# Variants of an antibody Fv against the mouse UPF0598 protein C8orf82 homolog

The starting design was an antibody Fv that sat across several loops of the mouse UPF0598 protein C8orf82 homolog, reaching onto neighboring strands and a helix. All structures and binding outcomes here were computed rather than measured.

Target: MWPPSGAVRNLALVLARSQRARTCSGVERVSYTQGQSPEPRTREYFYYVDHQGQLFLDDSKMKNFITCFKDLQFLVTFFSRLRPNHSGRYEASFPFLSLCGRERNFLRCEDRPVVFTHLLASDSESPRLSYCGGGEALAIPFEPARLLPLAANGRLYHPAPERAGGVGLVRSALAFELSACFEYGPSSPTVPSHVHWQGRRIALTMDLAPLLPAAPPP

Starting design: VH: QVQLVQPGAEVKKPGTSVKLSCKASGYTFTSYYMHWVRQAPGQGLEWIGEINPSGGWKNYNQKFKGRATLTVDKSTSTAYMELSSLRSEDTAVYYCAKEPGWSSGDRSYGMDVWGQGTLLTVSS VL: DIVMTQSPDSLAMSLGERVTLNCKASQSVDTYVSWYQQKPGQSPKLLIYNASDLESGVPDRFSGSGSATDFTLTISSVQAEDVADYHCQQYKDMPLTFGQGTKLEIK

The two are predicted to dock like this:
């Protein structure tokens, strides 16, 4: 009469979490209010980053160049504190979190949370990629060997900070400029084998490929 | 155009309560946190607490928890601060102040619009 | 509570002089600092937020700087209309706290 203690309840709990995860990854809107405070001393805000690297409130009705956040100090603080969302709140719909003072700032993204927008050159230093409108304050070393063109979506990727998912999107305008440096092998006309950079012929490592769309969409 | 309107003065006796009002206009009342701050004569500014009119979420300075109560009336766009067990040291100007908006592309911090303040006098 | 300590308590300046007002936090508040101007008999007016960002409509002779614990408000060329009390305020953590204020006068 009695089911085995623990085993049946554990299976039901596992199945319930699995189904909830599938529902959330179905890209349904979740219920929230900007500025909500479900516990003392903390506020919650909800954000979206597009494929251009522009940051918006998630519930903004218009998302374009005019309506994105542009304040440099805010963008630097937001993205420099970005990490995977392990808060126990909104994890399925908002995979990233930025902890800023009293704020838990949830982030979801069109593609990647890091979107490289500019190549910053310096006479005295190696080139750097800046992302998400942060200029030199949000920049990392450019690694041409680790550029990953992805034929499935026509997009270009580059290493990003591990705390922000490890892989970033190169914005389409910048990707077009960089693609001029690619060399294609005779047996691979659609996938480049090398990149030519600063007078060097550099073999592409492809080491970012396991981190991209072969996995379930984010 | 954005305005927070408060009564000019209130006079109360020690041991009583007061409920101060702050009527908002010119913006979407439910989209911004409202703060209450007081200033005793010749003294600095002291934060009392904050309320989000949308969901009623509140936080208080611990000094006032148990005596201060923040509420809103969404239908009239009015915020209220009630202070109980009044003492003479509660004599001060009481301000309401709103946070800047969360409008897309512009999110600033601080208290951008202040009411003119209500002078509360607590004396026998 | 995070204590915000302002210096000097007061000062008198000639028109056109450069003024620097200081604010020190008892612990790091990152850049979560605002500055307010309060003219005699008036409510406070926001000048600076996020330590260095100028509020809309504030003259560009005002500027803010600092991070962590040490913050400054600078008026590059003082004008008669700048006679006021100036308050710094941290919003890193609760309770929100203000400095005691600096009184600026024109001699």
């Amino acid at each position: 009469m009695w089911p085995p203690s623990g085993a049946v309840r554990n299976l039901a709990l596992v199945l319930a979490r699995s189904q909830r995860a599938r529902t959330c990854s179905g890209v349904e809107r979740v219920s929230y209010t900007q500025g909500q405070s479900p516990e003392p001393r903390t506020r919650e805000y909800f954000y979206y980053v597009d494929h251009q690297g522009q940051l918006f409130l998630d519930d903004s009705k218009m998302k374009n160049f005019i309506t994105c956040f542009k304040d440099l100090q805010f963008l630097v603080t937001f993205f420099s504190r970005l990490r995977p969302n392990h808060s126990g709140r909104y994890e399925a719909s908002f995979p990233f979190l930025s902890l800023c003072g009293r704020e838990r700032n949830f982030l979801r993204c069109e593609d990647r949370p890091v979107v490289f927008t500019h190549l910053l050159a310096s006479d005295s230093e190696s080139p750097r990629l800046s992302y998400c409108g942060g200029g030199e304050a949000l920049a990392i070393p450019f690694e041409p060997a680790r550029l990953l063109p992805l034929a499935a979506n026509g997009r270009l990727y580059h290493p990003a900070p591990e705390r922000a998912g490890g892989v970033g999107l190169v914005r389409s305008a910048l990707a077009f400029e960089l693609s001029a440096c690619f060399e294609y092998g005779p047996s691979s006309p659609t996938v480049p084998s090398h990149v030519h950079w600063q007078g060097r012929r550099i073999a592409l490592t492809m080491d970012l490929a396991p981190l991209l769309p072969a996995a379930p969409p984010p | 155009q954005v305005q927070l309107v408060q009564p000019g003065a209130e006079v109360k006796k020690p041991g009583t309560s007061v409920k101060l009002s702050c009527k908002a206009s010119g913006y979407t009342f439910t989209s911004y946190y409202m703060h209450w701050v007081r200033q005793a004569p010749g003294q600095g500014l002291e934060w009392i607490g904050e309320i989000n009119p949308s969901g009623g979420w509140k936080n208080y300075n611990q000094k006032f928890k148990g005596r201060a109560t923040l509420t809103v009336d969404k239908s009239t766009s009015t915020a209220y601060m009630e202070l109980s067990s009044l003492r003479s040291e509660d004599t001060a100007v009481y301000y309401c102040a709103k946070e800047p908006g969360w409008s897309s592309g512009d999110r600033s911090y601080g208290m951008d619009v202040w009411g003119q303040g209500t002078l509360l006098t607590v004396s026998s | 509570d995070i204590v915000m300590t302002q210096s000097p308590d007061s000062l008198a300046m000639s028109l056109g002089e450069r003024v620097t007002l200081n604010c020190k936090a008892s612990q790091s508040v990152d850049t979560y600092v605002s500055w307010y101007q309060q003219k005699p008999g008036q409510s406070p007016k926001l000048l600076i937020y996020n330590a260095s960002d100028l509020e809309s409509g504030v003259p560009d002779r005002f500027s803010g700087s600092g991070s962590a614990t040490d913050f400054t408000l600078t008026i590059s060329s003082v004008q008669a209309e700048d006679v006021a009390d100036y308050h710094c305020q941290q919003y890193k953590d609760m309770p929100l706290t203000f400095g005691q204020g600096t009184k600026l006068e024109i001699k």

Numbering is sequential along each chain. Binder residues are labeled heavy or light, and the others belong to the target.

Heavy E50 formed salt bridges with R43 and R102, heavy E99 with R43, and light D93 with R41. Heavy Y33, heavy N52 and heavy W57 lay along the target loop from T33 to S37, while CDR-H3 reached Y45, Y47, F69 and E103. The light chain also rested against Q73, C100 and G101.

## Light Y91Q + light M94F

The first variant made two edits in CDR-L3, where light Y91 had only grazed R102 and light M94 had rested against R41 and R102. The pair weakened predicted affinity, so the starting design remained the reference, the best design so far.

Light F94 kept the methionine's packing partners and added a backbone hydrogen bond to R41, while the backbone of light Q91 bonded to R102. Elsewhere, R102 switched its salt bridge from heavy E50 to heavy E99, and heavy R107 left F69. These rearrangements may have outweighed the gains, but neither edit can be blamed alone.

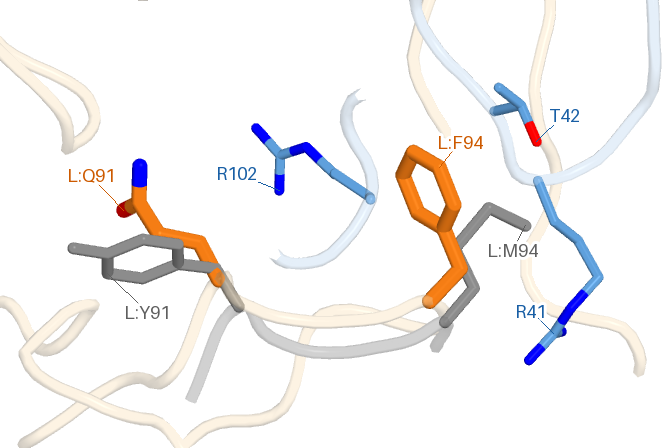
Light Y91Q + light M94F beside R41, T42 and R102, with old side chains gray, new ones orange and target residues blue. Each close-up shows one of several predicted models, with close polar atoms joined by dashes; some don't hold up in repeat predictions, and the text doesn't count them.

## Heavy R107Y + light D93Q

Heavy R107 had formed a salt bridge with E103, hydrogen-bonded to Y47 and leaned on F69, while light D93 had paired with R41. Replacing both rendered the binder far less potent in the predictions.

The variant could not be placed reliably on the target. Removing a charge pair from each chain at once is a plausible cause, though their shares could not be separated.

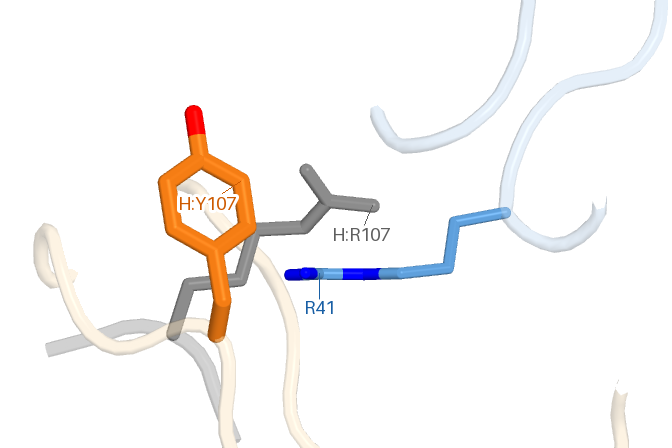
Heavy R107Y, with the reference overlaid on the variant's pose and target R41 drawn.

## Light N50W + light M94W

Light N50 in CDR-L2 had lain against Q73, and light M94 against R41 and R102. Predicted binding with tryptophan at both positions improved, and this variant became the reference.

Light W50 spread along the helix over Q73, F74 and T77. Light W94 covered R41, T42, R43 and R102, and its backbone bonded to R41. Nearby, light Y91 and light L96 also engaged R102. The broad indole rings probably buried more surface, and tryptophan is well suited to lying against arginine, but the gain belonged to the pair.

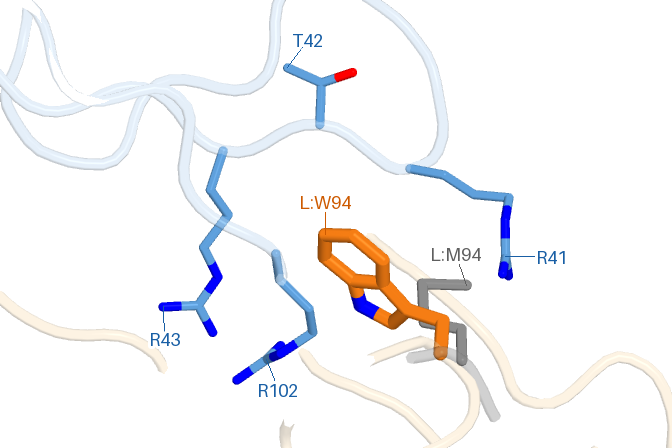
Light M94W with target R41, T42, R43 and R102.

## Light Y91E

In the new reference, light Y91 hydrogen-bonded to R102 through its backbone. With light Y91E, the binder was expected to bind far less tightly.

No dependable bound arrangement emerged. The backbone bond does not explain this, since glutamate could make it too. The ring may have supported CDR-L3, which would also fit the earlier decline of the variant containing light Y91Q.

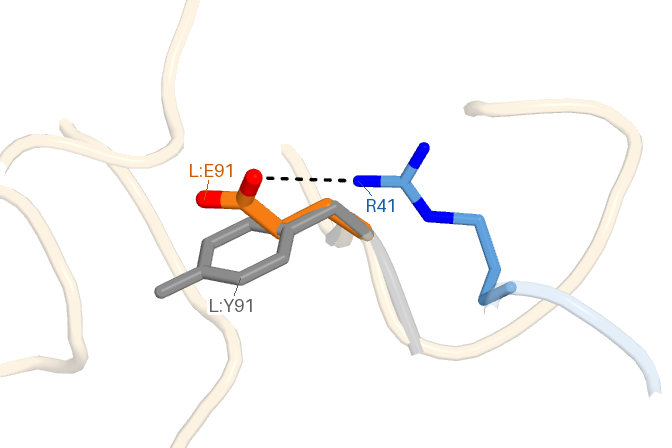
Light Y91E and target R41, with the reference superposed on the variant's pose.

## Heavy E50D

Heavy E50 in CDR-H2 had bridged R43 and R102. Following its replacement with aspartate, the binder was predicted to hold the target much less tightly.

The modeled complex was too uncertain to read contacts from. Aspartate keeps the charge but is one methylene shorter, so reaching both arginines probably required the full length of glutamate.

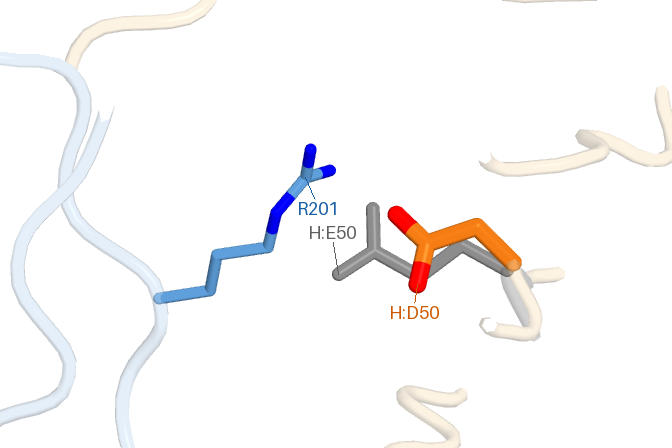
Heavy E50D, with the reference laid over the variant's pose and target R201 drawn.

## Heavy G105S

Heavy G105 in CDR-H3 had shared a main-chain hydrogen bond with K70. Serine here sharply weakened predicted affinity.

The binder's position became uncertain. Glycine permits backbone angles and close approaches that other residues disfavor, so even a small side chain may have distorted the loop.

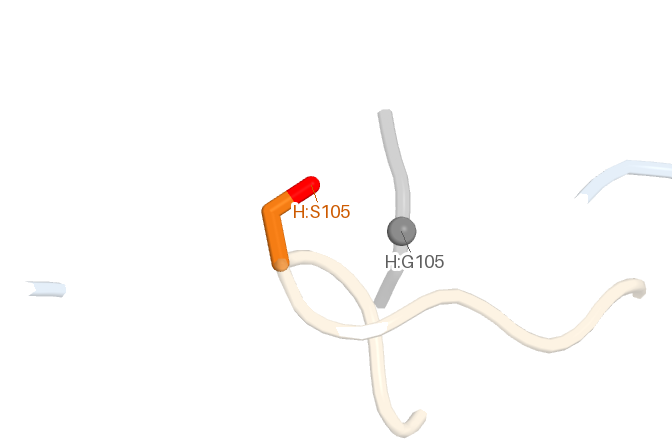
Heavy G105S, with the reference overlaid on the variant's pose.

## Light Y32R

Light Y32 in CDR-L1 had covered C100 and G101 while hydrogen-bonding to R81 and the G101 backbone. Light Y32R rendered the modeled binder far less potent at binding the target.

There was no trustworthy pose to inspect. The edit probably gave up a well-fitted ring while bringing positive charge close to R81.

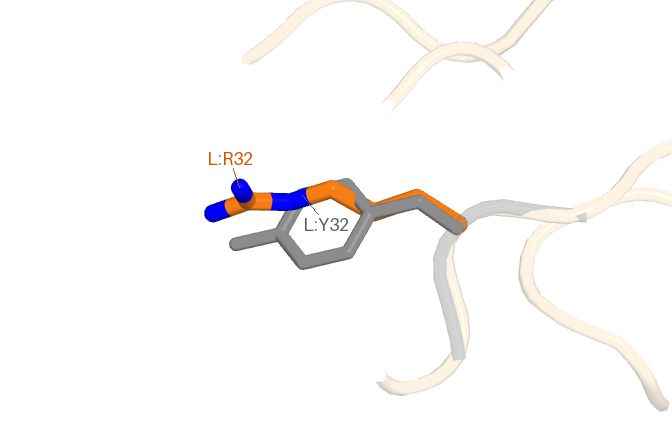
Light Y32R, with the reference superposed on the variant's pose.

## Heavy D106F

Heavy D106 in CDR-H3 had made only glancing contact with F69, K70 and D71. Computed binding with heavy D106F improved, and the edit joined the two tryptophans in the reference.

The phenylalanine merely brushed F69, so the contacts do not account for the gain. Removing a poorly paired carboxylate near D71 may have mattered more than adding the ring.

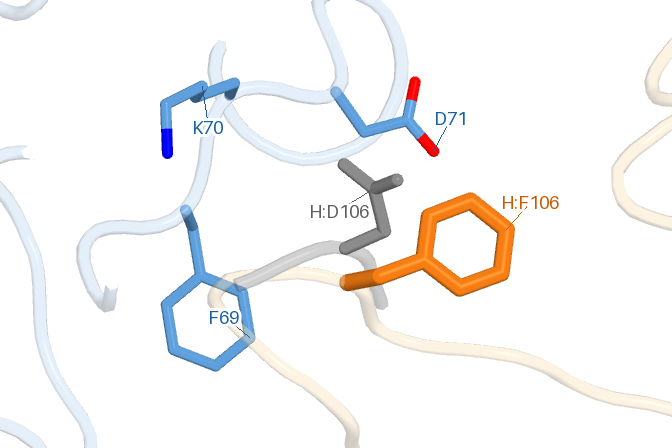
Heavy D106F beside target F69, K70 and D71.

## Light D53S

Light D53 in CDR-L2 had hydrogen-bonded to Q73 while sitting near the negative charge of D71. With light D53S, the binder was expected to bind about as tightly, and the reference stood.

Serine kept the Q73 bond and removed the like-charge pairing. Heavy W102 and heavy Y109 gained hydrogen bonds, while light T31 lost its bond to Q73. Relieving the repulsion was apparently not enough to matter.

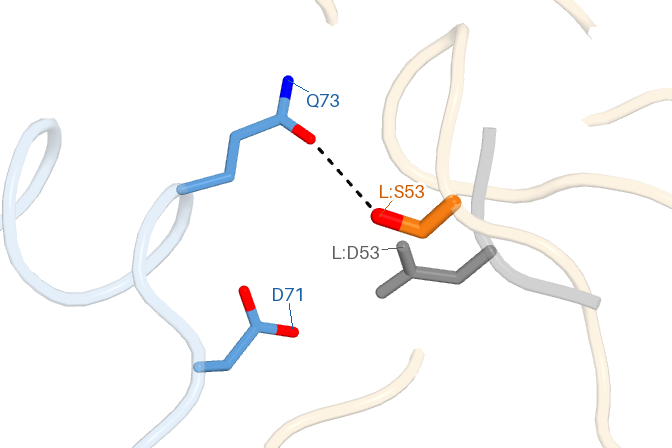
Light D53S with target D71 and Q73.

## Light D53M

The same aspartate, near D71 and bonded to Q73, was next replaced with methionine. Following light D53M, the binder was predicted to bind about as tightly as the reference, which was kept.

Methionine lost the Q73 bond and only skimmed D71, while light T31 settled against Q73 and light Y32 against T77. These changes may have roughly canceled.

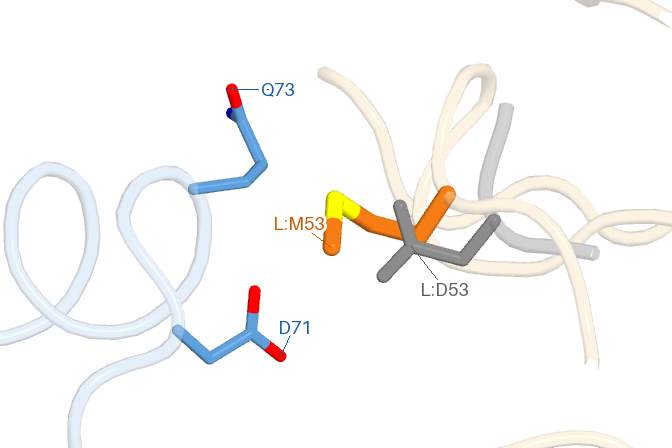
Light D53M beside target D71 and Q73.

## Light D53K

Lysine reversed the charge of light D53, the neighbor of D71 and Q73. This edit improved predicted affinity and was carried into the reference.

Light K53 formed a salt bridge with D71 and lay against Q73, although heavy R107 lost its packing with F69. Since neither neutral replacement had helped, the gain probably came from creating an attraction to D71.

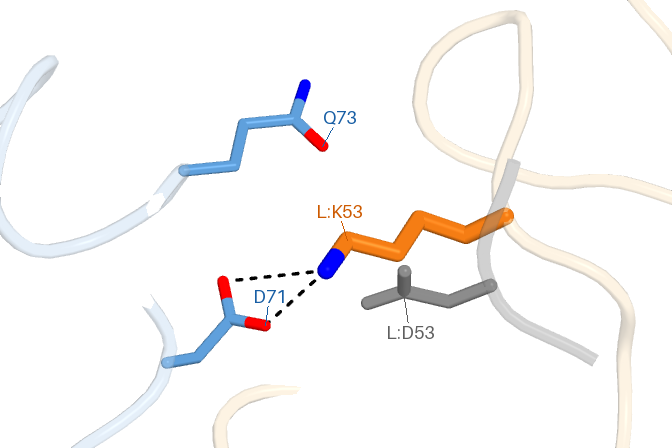
Light D53K alongside target D71 and Q73.

## Heavy N52W

Heavy N52 in CDR-H2 had hydrogen-bonded to the backbone of G35. Heavy N52W rendered the binder less potent in the computed comparison.

The tryptophan lost that bond and scarcely reached T33 and Q34. Heavy W57 gained a bond to the S37 backbone but left T33, and light D93 lost its salt bridge with R41. The ring was probably too bulky for a site suited to a small hydrogen-bond donor.

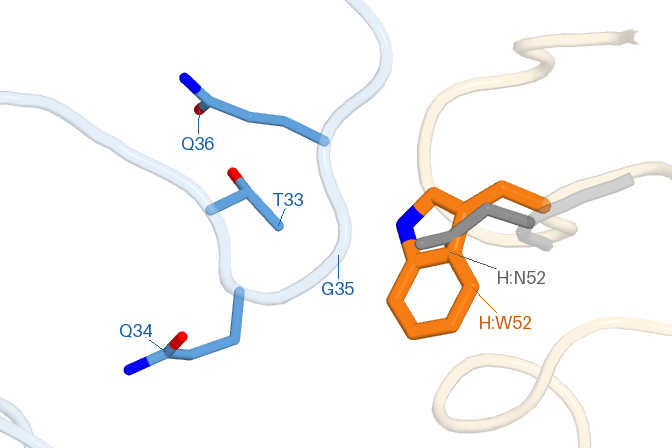
Heavy N52W with target T33, Q34, G35 and Q36.

## Heavy N52D + light K53H

Heavy N52 had bonded to the G35 backbone, and light K53 had paired with D71 and rested on Q73. Predicted binding with these two edits worsened greatly.

Heavy D52 retained only faint contact with G35. Light H53 stayed against Q73 but offered D71 a hydrogen bond in place of the salt bridge, and light W50 came away from F74. Aspartate lacks asparagine's amide donor and histidine is mostly uncharged, so either edit or both could have been responsible.

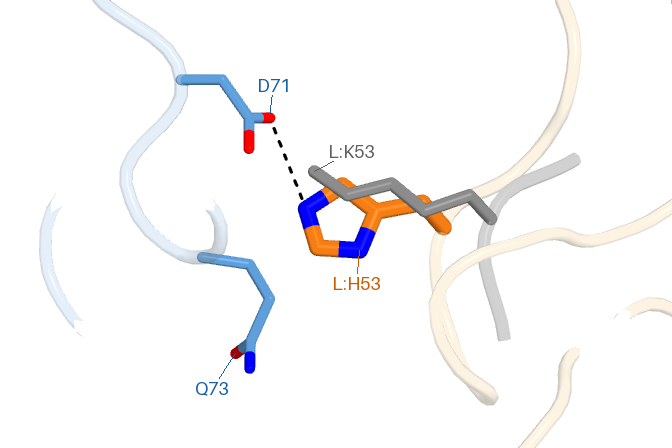
Light K53H with target D71 and Q73.

## Light W94N

Light W94 had spanned R41, T42, R43 and R102, with a backbone bond to R41. Following light W94N, the binder was predicted to bind less tightly, leaving the reference unchanged.

Asparagine touched R41 and hydrogen-bonded to R102, but the wider packing disappeared, as did the light Y91 bond to R102 and the light D93 salt bridge. This single edit suggested that the indole's breadth mattered, though it did not show how much of the earlier gain came from replacing methionine.

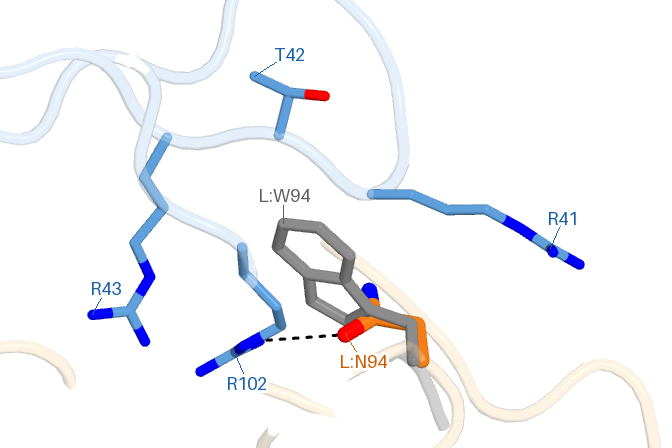
Light W94N beside target R41, T42, R43 and R102.

## Light N50W + light M94W + heavy D106F + light D53K

The best design overall carried these four edits. It was predicted to bind far better than the start, and its interface was modeled with confidence.

Final design: VH: QVQLVQPGAEVKKPGTSVKLSCKASGYTFTSYYMHWVRQAPGQGLEWIGEINPSGGWKNYNQKFKGRATLTVDKSTSTAYMELSSLRSEDTAVYYCAKEPGWSSGFRSYGMDVWGQGTLLTVSS VL: DIVMTQSPDSLAMSLGERVTLNCKASQSVDTYVSWYQQKPGQSPKLLIYWASKLESGVPDRFSGSGSATDFTLTISSVQAEDVADYHCQQYKDWPLTFGQGTKLEIK

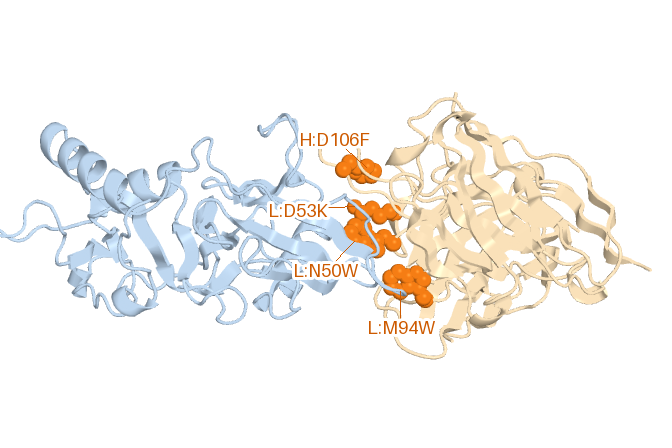
The whole final complex, with the target pale blue, the binder pale orange and side chains that differ from the start as orange spheres.

## What the target wants from a binder

The predictions favored acidic side chains facing R41, R43 and R102, supplied by heavy E50, heavy E99 and light D93. Of these, only heavy E50 was tested alone, and it appeared to need glutamate's length. Positive charge suited the target's acids: light K53 opposite D71 and, on the evidence of a paired edit, heavy R107 opposite E103.

They also favored aromatics, with light W94 across the arginines, light Y32 over C100 and G101, and light Y91 beside R102. Light W50 fitted along the helix, though its contribution was never isolated. Phenylalanine was preferred to aspartate at heavy position 106 despite little contact.

Where the binder met the target's backbone, the models favored keeping the compact heavy N52 and heavy G105. The changes to avoid were added bulk at those sites, a shorter acid at heavy E50, the charged replacements tried at light Y32 and light Y91, and a small polar residue in place of light W94.